# Reshaping a minibinder for a Paenibacillus glycosyltransferase

Our target was a Paenibacillus glycosyltransferase involved in cell wall biogenesis, or possibly one domain of it: MRSSLSAVLPEMETEKMPKSGFQAGYALGFQIGKEDSRRPFNGTSIIIPAHLPGEDVMGTIQKIEALTPHPYELIVANAGSSEITMQYLQKRTGAVRHIAARNGEGIAGVLNKAVFAAHGQILAVLIGVSPNTDNWMIDLMLELERESSVKTIYVRSGNEDVLSRMNVSCFLFRRELLSDIGWWDEGLATLKESVSEWLGRIPNQNRIMVEASGRFI

We began with this 94-residue minibinder: SIVESLLKKLEKGGLSPKEKEALIKIIVRNLADPEEIKKTKIRFLKAFIKENKNNPELVKIGSELLAIAEEAAKKNLSREEVIGLFAGFLFESS

Structure prediction before any mutation:
């Protein structure tokens, strides 16, 4: 070595300069680690709005736990779930965060509180669906990471193309989007209205629609 | 087994550079996240190697990741260094 690398040159040190696979990966990983140090949680914040008595919140939590890669945190934004669901959530304190509506507070208000309490830079909101495949989160995260301009991925169930009428089963978004377009309008009557209105504020180049494709039940 | 699925997806290949980068980001966050699971990570990697003994590439990947985890524990490497080593190896091997 000393023999050939007398080449010497500041720019000729092979293993220190090139954008090799290992060196490029190390730089990327080190950068991620620095971001982790500034942010104690680098996982996904998964939010389950619970606003209708017939929803299977327990089953959804179980599916998330079975099918979702760590790190993640799980938050239930509760505006009217059943007593059985409330008792289950009490047993899950520490594993599942629970934010309940105050008297008279609607689901959009509780959702804003859940998002405010969430620690993740990527947030996922599951609307009346449960994960059905072990790659549901990974596939959506890969779509979100594919292009730097994309700040949200939203999942359509059914065939409706008009956003205000679309059944959105899940969406992932970057927390920074809240600085760009704001928070949910607490004056809207339903979760569907709140979600479609909020998604509609997002420039087309910053949002991508995908099909459910069996990821959810 | 979710980390196992991620490593298998990476080993199978066919990913664009951006897809590979995104996948590696997810993998290393899952391998190097919180300190209280360090022993659990080593046990996971040992089990991963054993369960995939019929796939030499997965055994190689698991063995190198295990070596990194063990060296990091011995040398008290920073979290940034550990994530860097995991990502460096995964980029090189994929």
């Amino acid at each position: 070595m000393r023999s050939s690398l007398s080449a010497v040159l500041p720019e000729m040190e092979t293993e220190k300069m090139p954008k090799s696979g290992f060196q490029a990966g190390y730089a990327l990983g080190f950068q991620i680690g620095k971001e982790d140090s500034r942010r104690p949680f680098n996982g996904t914040s998964i939010i389950i709005p619970a606003h209708l008595p017939g929803e299977d919140v327990m089953g959804t939590i179980q599916k998330i736990e079975a099918l979702t890669p760590h790190p993640y945190e799980l938050i239930v934004a509760n505006a009217g779930s059943s007593e059985i669901t409330m008792q289950y959530l009490q047993k899950r304190t520490g594993a599942v965060r629970h934010i309940a509506a105050r008297n008279g507070e609607g689901i959009a208000g509780v959702l804003n509180k859940a998002v405010f309490a969430a620690h993740g830079q990527i947030l996922a909101v599951l609307i009346g669906v449960s994960p059905n495949t072990d790659n549901w989160m990974i596939d959506l995260m890969l779509e979100l990471e594919r292009e730097s301009s994309v700040k949200t991925i939203y999942v359509r169930s059914g065939n409706e193309d008009v956003l205000s009428r679309m059944n959105v089963s899940c969406f992932l978004f970057r927390r920074e989007l809240l600085s760009d377009i704001g928070w949910w309008d607490e004056g809207l009557a339903t979760l569907k209205e709140s979600v479609s209105e909020w998604l509609g504020r997002i420039p087309n180049q910053n949002r991508i629609m995908v099909e459910a494709s069996g990821r959810f039940i | 087994s979710i980390v196992e699925s991620l490593l298998k997806k990476l080993e199978k290949g066919g990913l664009s550079p951006k897809e590979k980068e995104a996948l590696i980001k997810i993998i290393v966050r899952n391998l190097a996240d919180p300190e209280e699971i360090k022993k659990t990570k080593i046990r996971f990697l040992k089990a991963f190697i054993k369960e995939n003994k019929n796939n030499p590439e997965l055994v190689k990947i698991g063995s190198e990741l295990l070596a990194i985890a063990e060296e990091a524990a011995k040398k008290n490497l920073s979290r940034e260094e550990v994530i860097g080593l995991f990502a460096g190896f995964l980029f090189e091997s994929s």

The site included a glycine-rich target helix from Gly21 to Ser37, a loop around Pro69, and a helical stretch from Ile138 to Arg146. Every structure and binding effect here came from computation, and none was measured. Each variant was compared with its parent, the best design up to that point.

## 1. Glycine 88 to glutamine

Let's start in binder helix 5, where Gly88, lying lightly against target Gly21, Phe22, Gly25 and Tyr26, became glutamine. This variant was predicted to bind far worse, and was dropped. No reliable complex emerged, perhaps because the helices ran too close to admit a long side chain.

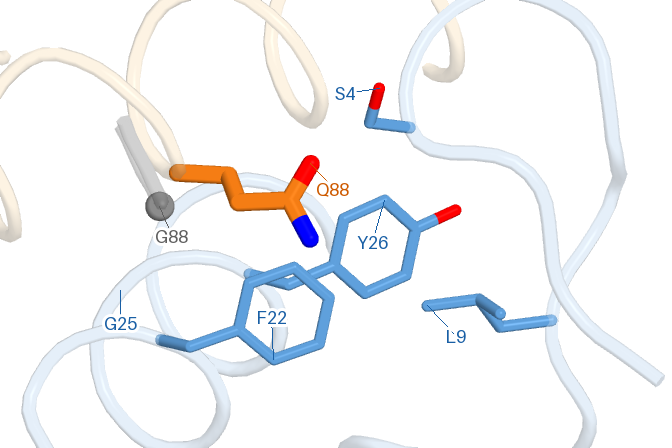
Binder glycine 88 to glutamine near target Phe22, Gly25 and Tyr26, with the old residue gray, the new orange and the target's residues blue. Only one of the repeated predictions is pictured each time, with dashes for its possible hydrogen bonds; some don't hold up in repeat predictions, and the text doesn't count them.

## 2. Leucine 23 to phenylalanine, glycine 88 to leucine

Here the same glycine became leucine, while binder Leu23, which grazed target Ile138 and Leu142, became phenylalanine. Per the model, the pair severely impaired recognition, and the parent stayed. Again the binder could not be placed with confidence. Crowding at position 88 would fit both results, although Phe23 may have contributed.

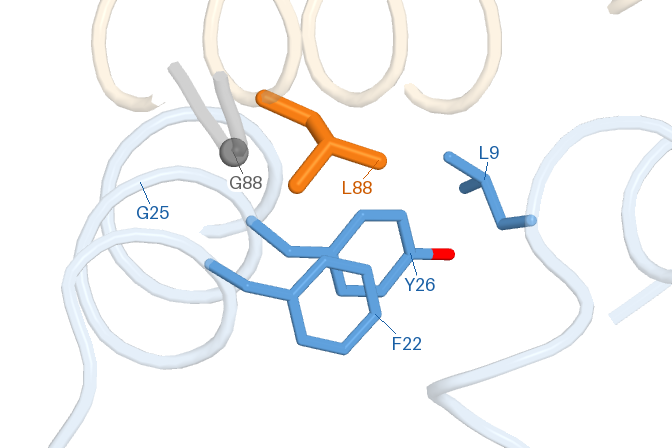
Binder glycine 88 to leucine, with target Phe22, Gly25 and Tyr26.

## 3. Aspartate 33 to glutamate, glutamate 92 to lysine

Asp33, in a binder loop, had no regular partner, and Glu92 rested on target Phe22. Against the parent, the computed verdict was worse, so neither substitution was kept. Glu33 brushed target His70, and Lys92 still met Phe22. These contacts did not explain the decline.

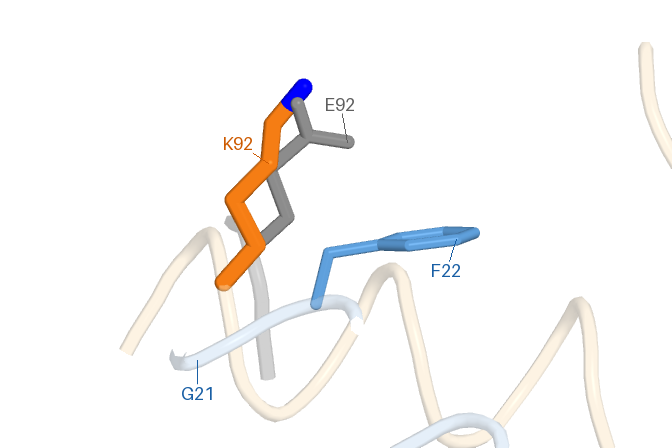
Binder glutamate 92 to lysine, with target Gly21 and Phe22.

## 4. Glutamate 81 to leucine, phenylalanine 89 to leucine

In binder helix 5, Glu81 skimmed target Tyr26 and Phe30, and Phe89 skimmed Phe22. Leucines at both positions impaired predicted binding and were discarded. Leu81 settled against Tyr26 and Leu89 stayed marginal, but binder Ala87 lost its packing on target Gly25, suggesting a shift of the helix.

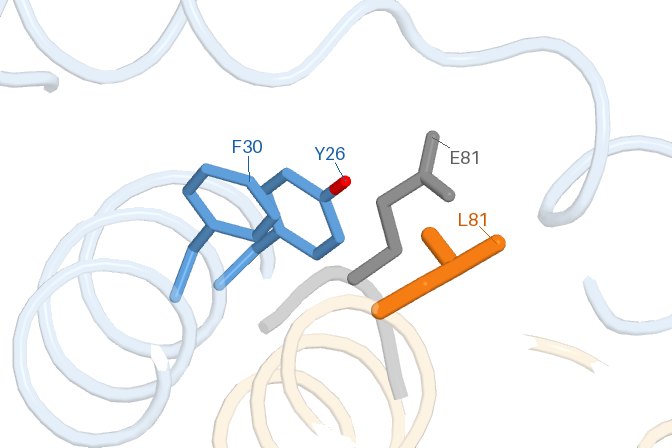
Binder glutamate 81 to leucine, with target Tyr26 and Phe30.

## 5. Glutamate 19 to glutamine

Now to binder helix 2, where Glu19 formed a salt bridge with target Arg146. The glutamine variant's predicted affinity came out ahead, making it the new parent. Gln19 hydrogen-bonded to the backbone of target Leu142 and lay against Leu142 and Glu145, while binder Leu23 engaged target Ile138. That closer fit apparently outweighed the lost salt bridge.

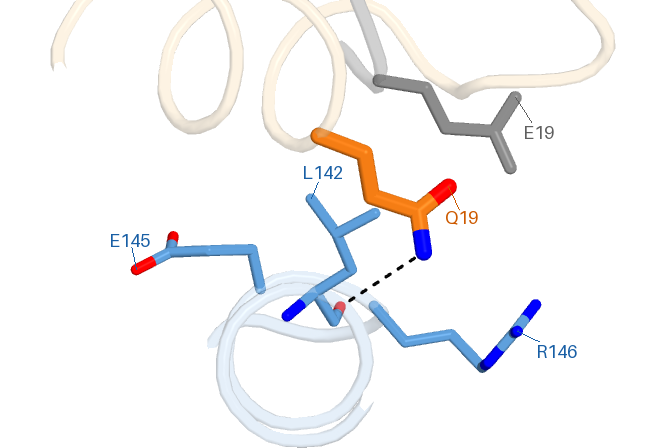
Binder glutamate 19 to glutamine, with target Leu142, Glu145 and Arg146.

## 6. Isoleucine 83 to threonine

Ile83, in binder helix 5, covered target Gly29 and Ile32. The threonine variant was expected to bind about equally, so the parent remained. Thr83 hydrogen-bonded to the backbone at target Gly29 and Gly33, but binder Arg79 lost its salt bridge to target Asp36. The gains and losses may have cancelled.

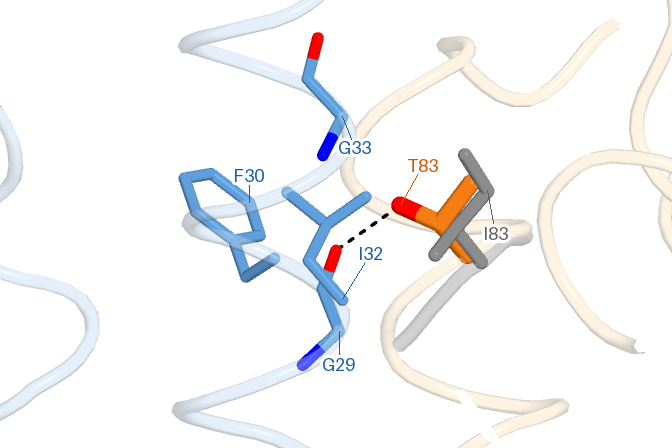
Binder isoleucine 83 to threonine, with target Gly29, Ile32 and Gly33.

## 7. Arginine 29 to asparagine, isoleucine 83 to threonine

The same threonine was then paired with asparagine in place of binder Arg29, which reached from helix 2 to target Ile32, Pro71 and Asp36. In the model, recognition suffered, and the pair was set aside. Thr83 made the same hydrogen bonds, but Asn29 retained only Pro71. Since threonine alone had been neutral, the likely cost was the arginine's reach and its salt bridge to Asp36.

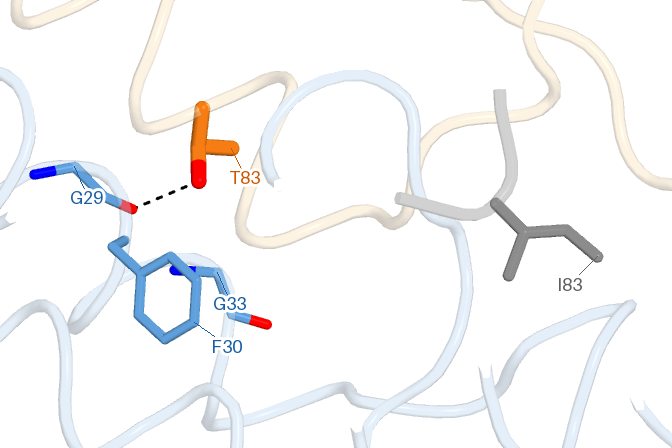
Binder isoleucine 83 to threonine near target Gly29, Phe30 and Gly33, with the old binder overlaid on the new pose.

## 8. Asparagine 30 to glycine, alanine 67 to valine

Binder Asn30, in helix 2, sat against target Pro69 and His70 and hydrogen-bonded to the His70 backbone. Ala67, in helix 4, had no lasting contact. The calculation put this variant far below the parent, which stayed. Neither new residue engaged the target, and although binder Ile26 gained target Ile138, helix 1 lost contacts with Thr68, Asp134 and Ile138. Removing the asparagine anchor seemed the likelier cause, though it was not tested alone.

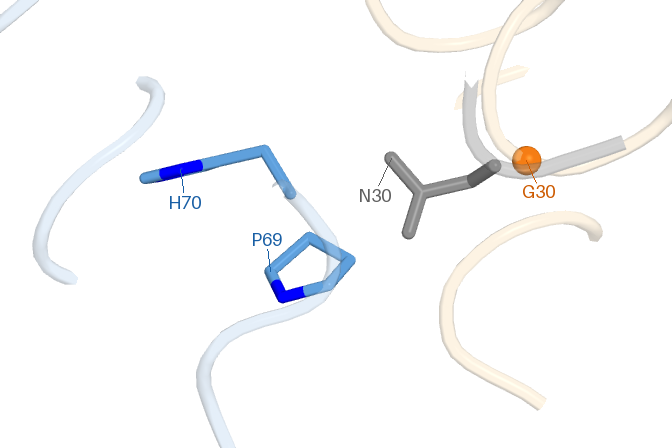
Binder asparagine 30 to glycine, with target Pro69 and His70.

## 9. Isoleucine 68 to phenylalanine, arginine 79 to lysine

Ile68, in binder helix 4, just reached target Leu5, while Arg79, in helix 5, paired with target Asp36. The substitutions weakened modelled binding and were not kept. Phe68 leaned on Leu5, but Lys79 hardly met Asp36. Positive charge alone may not have replaced arginine's longer, forked side chain.

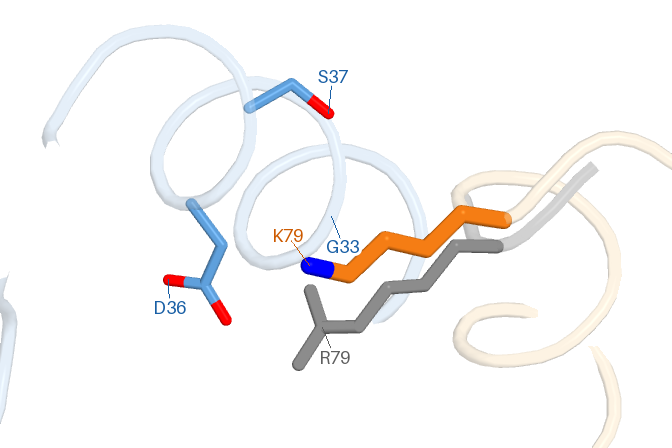
Binder arginine 79 to lysine, with target Gly33, Asp36 and Ser37.

## 10. Glutamate 21 to valine, glutamate 64 to proline

Binder Glu21, in helix 2, touched target Leu28, and Glu64, in helix 4, touched target Arg2. Predicted affinity came out about even, leaving the parent in place. Val21 kept Leu28, whereas Pro64 let go of Arg2. That contact was perhaps dispensable, and the pair was tolerated despite proline's tendency to disturb helices.

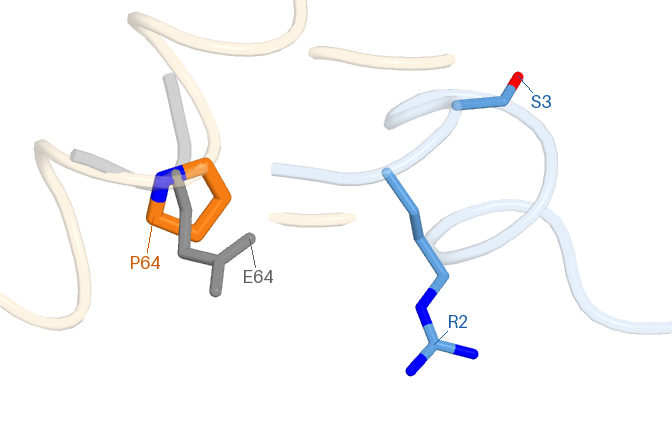
Binder glutamate 64 to proline, with target Arg2 and Ser3.

## 11. Glutamine 19 to phenylalanine, glutamate 92 to glutamine

Recall that binder Gln19 held the backbone of target Leu142. Binder Glu92 lay on target Phe22 and formed a salt bridge with Arg2. This variant was predicted to bind much worse, and was dropped. It gave no trustworthy structure, but phenylalanine could not have supplied that hydrogen bond, nor glutamine that salt bridge, and either loss may have mattered.

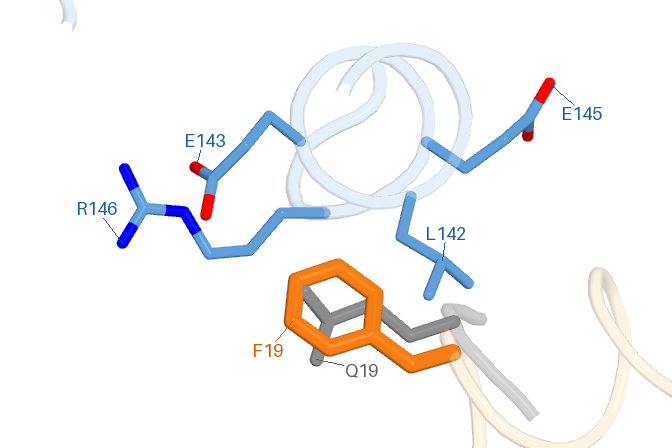
Binder glutamine 19 to phenylalanine, with target Leu142, Glu145 and Arg146.

## 12. Leucine 6 to glutamate, leucine 85 to valine

Leu6, in binder helix 1, pressed on target Ile138, and Leu85, in helix 5, on target Leu5 and Tyr26. Per the model, recognition fell sharply, so the parent stood. The binder's placement became uncertain. Putting a charge into one hydrophobic contact and shortening a side chain in another could both have hurt.

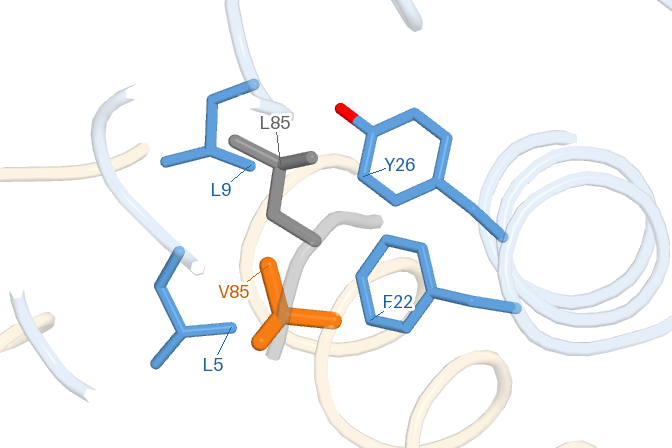
Binder leucine 85 to valine, with target Leu5, Phe22 and Tyr26.

## 13. Glutamate 21 to arginine, glutamate 81 to phenylalanine

We have met both binder positions: Glu21 on target Leu28, and Glu81 at the fringe of Tyr26 and Phe30. Beside the parent, the computed result was worse, and the glutamates stayed. Arg21 kept Leu28 and Phe81 nestled against Phe30, so the contacts offered no clear reason.

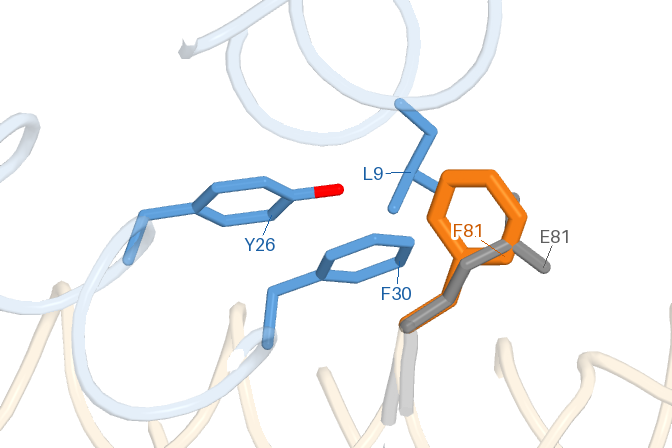
Binder glutamate 81 to phenylalanine, with target Leu9, Tyr26 and Phe30.

## 14. Arginine 79 to serine

This time binder Arg79, the partner of target Asp36, changed alone. Serine impaired predicted binding and was not carried forward. It made no steady contact, presumably being too short. Together with the lysine variant, this suggested that the salt bridge mattered unless something compensated, as Thr83 may have done.

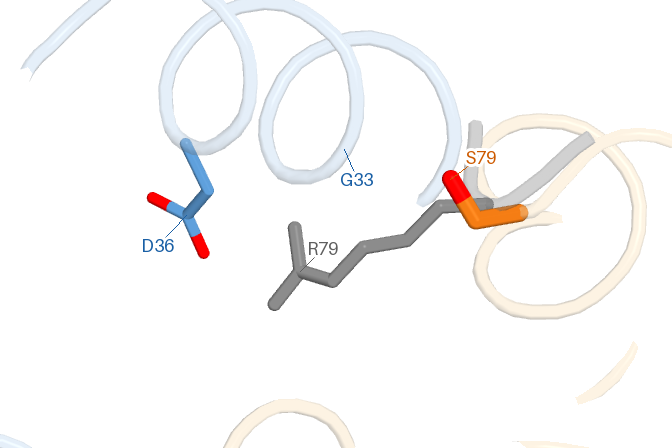
Binder arginine 79 to serine, with target Gly33 and Asp36.

## 15. Alanine 22 to lysine, glycine 84 to glutamine

Two small binder residues made only glancing contacts: Ala22 in helix 2 with target Leu142 and Glu145, and Gly84 in helix 5 with the glycine-rich helix. The variant's modelled affinity came out ahead, and it became the parent.

Lys22 lay along target Met141, Leu142 and Glu145, and Gln84 against Tyr26, Gly29 and Phe30. Binder Lys25 and Arg29 gained salt bridges to target Glu35, although binder Arg79 and Glu80 lost some packing. Both new side chains plausibly filled spare room, but their contributions could not be separated.

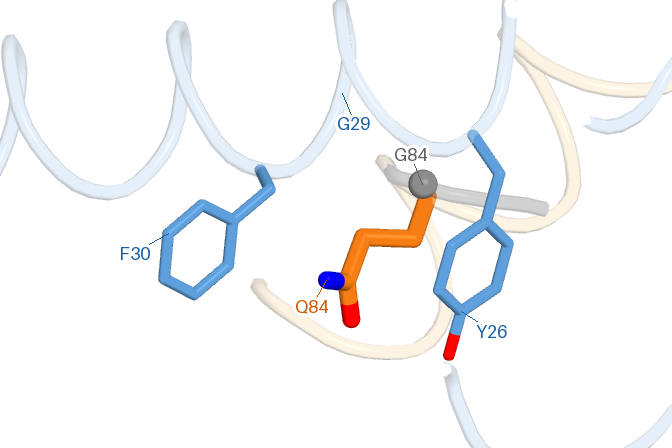
Binder glycine 84 to glutamine, with target Tyr26, Gly29 and Phe30.

## 16. Lysine 25 to glutamate, alanine 32 to serine

In binder helix 2, Lys25 touched target Leu28 and Ile32 and paired with Glu35, while Ala32 had no steady partner. The variant was predicted to bind better, and both substitutions were kept. Glu25 retained only Ile32, Ser32 stayed clear of the target, and binder Arg29 also lost its bridge to Glu35. The contacts did not explain the gain, though those bridges were apparently dispensable.

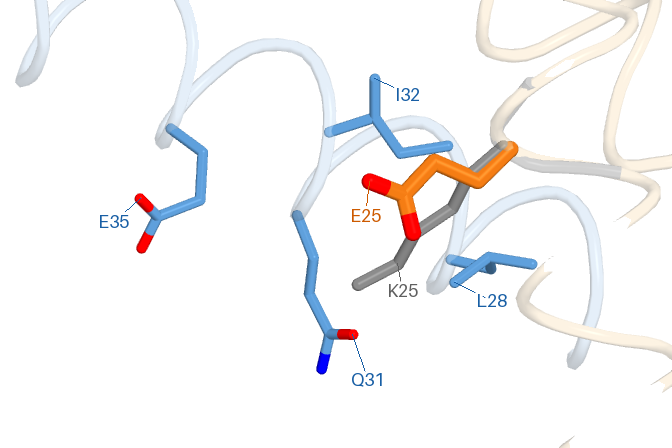
Binder lysine 25 to glutamate, with target Leu28, Ile32 and Glu35.

## What this target wanted

That last variant was the best overall, predicted to bind far better than the starting design: SIVESLLKKLEKGGLSPKQKEKLIEIIVRNLSDPEEIKKTKIRFLKAFIKENKNNPELVKIGSELLAIAEEAAKKNLSREEVIQLFAGFLFESS

It carried five substitutions, giving the binder Gln19, Lys22, Glu25, Ser32 and Gln84.

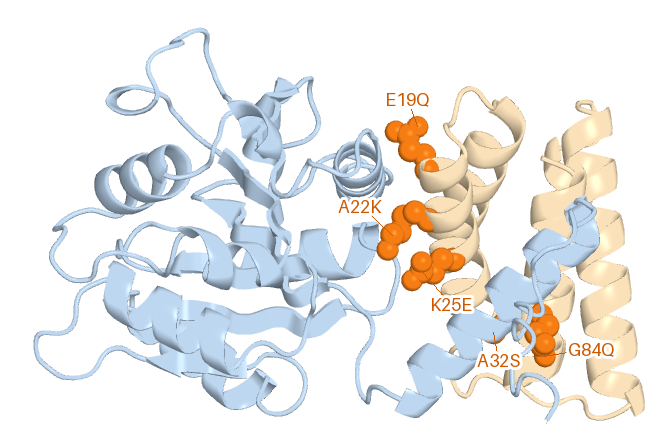
The final complex, with the target pale blue, the binder pale orange and the side chains changed from the start as orange spheres.

So what should we take away? The predictions favored amides that could reach the target's backbone, with binder Gln19 at Leu142 and Asn30 at His70, and arginines at binder positions 29 and 79 to meet target Asp36. Around these, the best design kept hydrophobic side chains: binder Ile2 and Ile26 on target Pro69, Leu6 and Leu23 on target Ile138, and Ile83 and Phe91 along the glycine-rich helix. Longer polar side chains at binder positions 22 and 84 were favored as a pair, as were Glu25 and Ser32.

The predictions argued against enlarging binder Gly88 or shortening either arginine. More tentatively, since these substitutions came with others, they disfavored removing either amide anchor, putting a charge at position 6, shortening Leu85, replacing Glu92 or making position 81 hydrophobic. And the two binder glycines, one helical turn apart, called for different treatment: the model accommodated glutamine at 84, but preferred 88 left as glycine.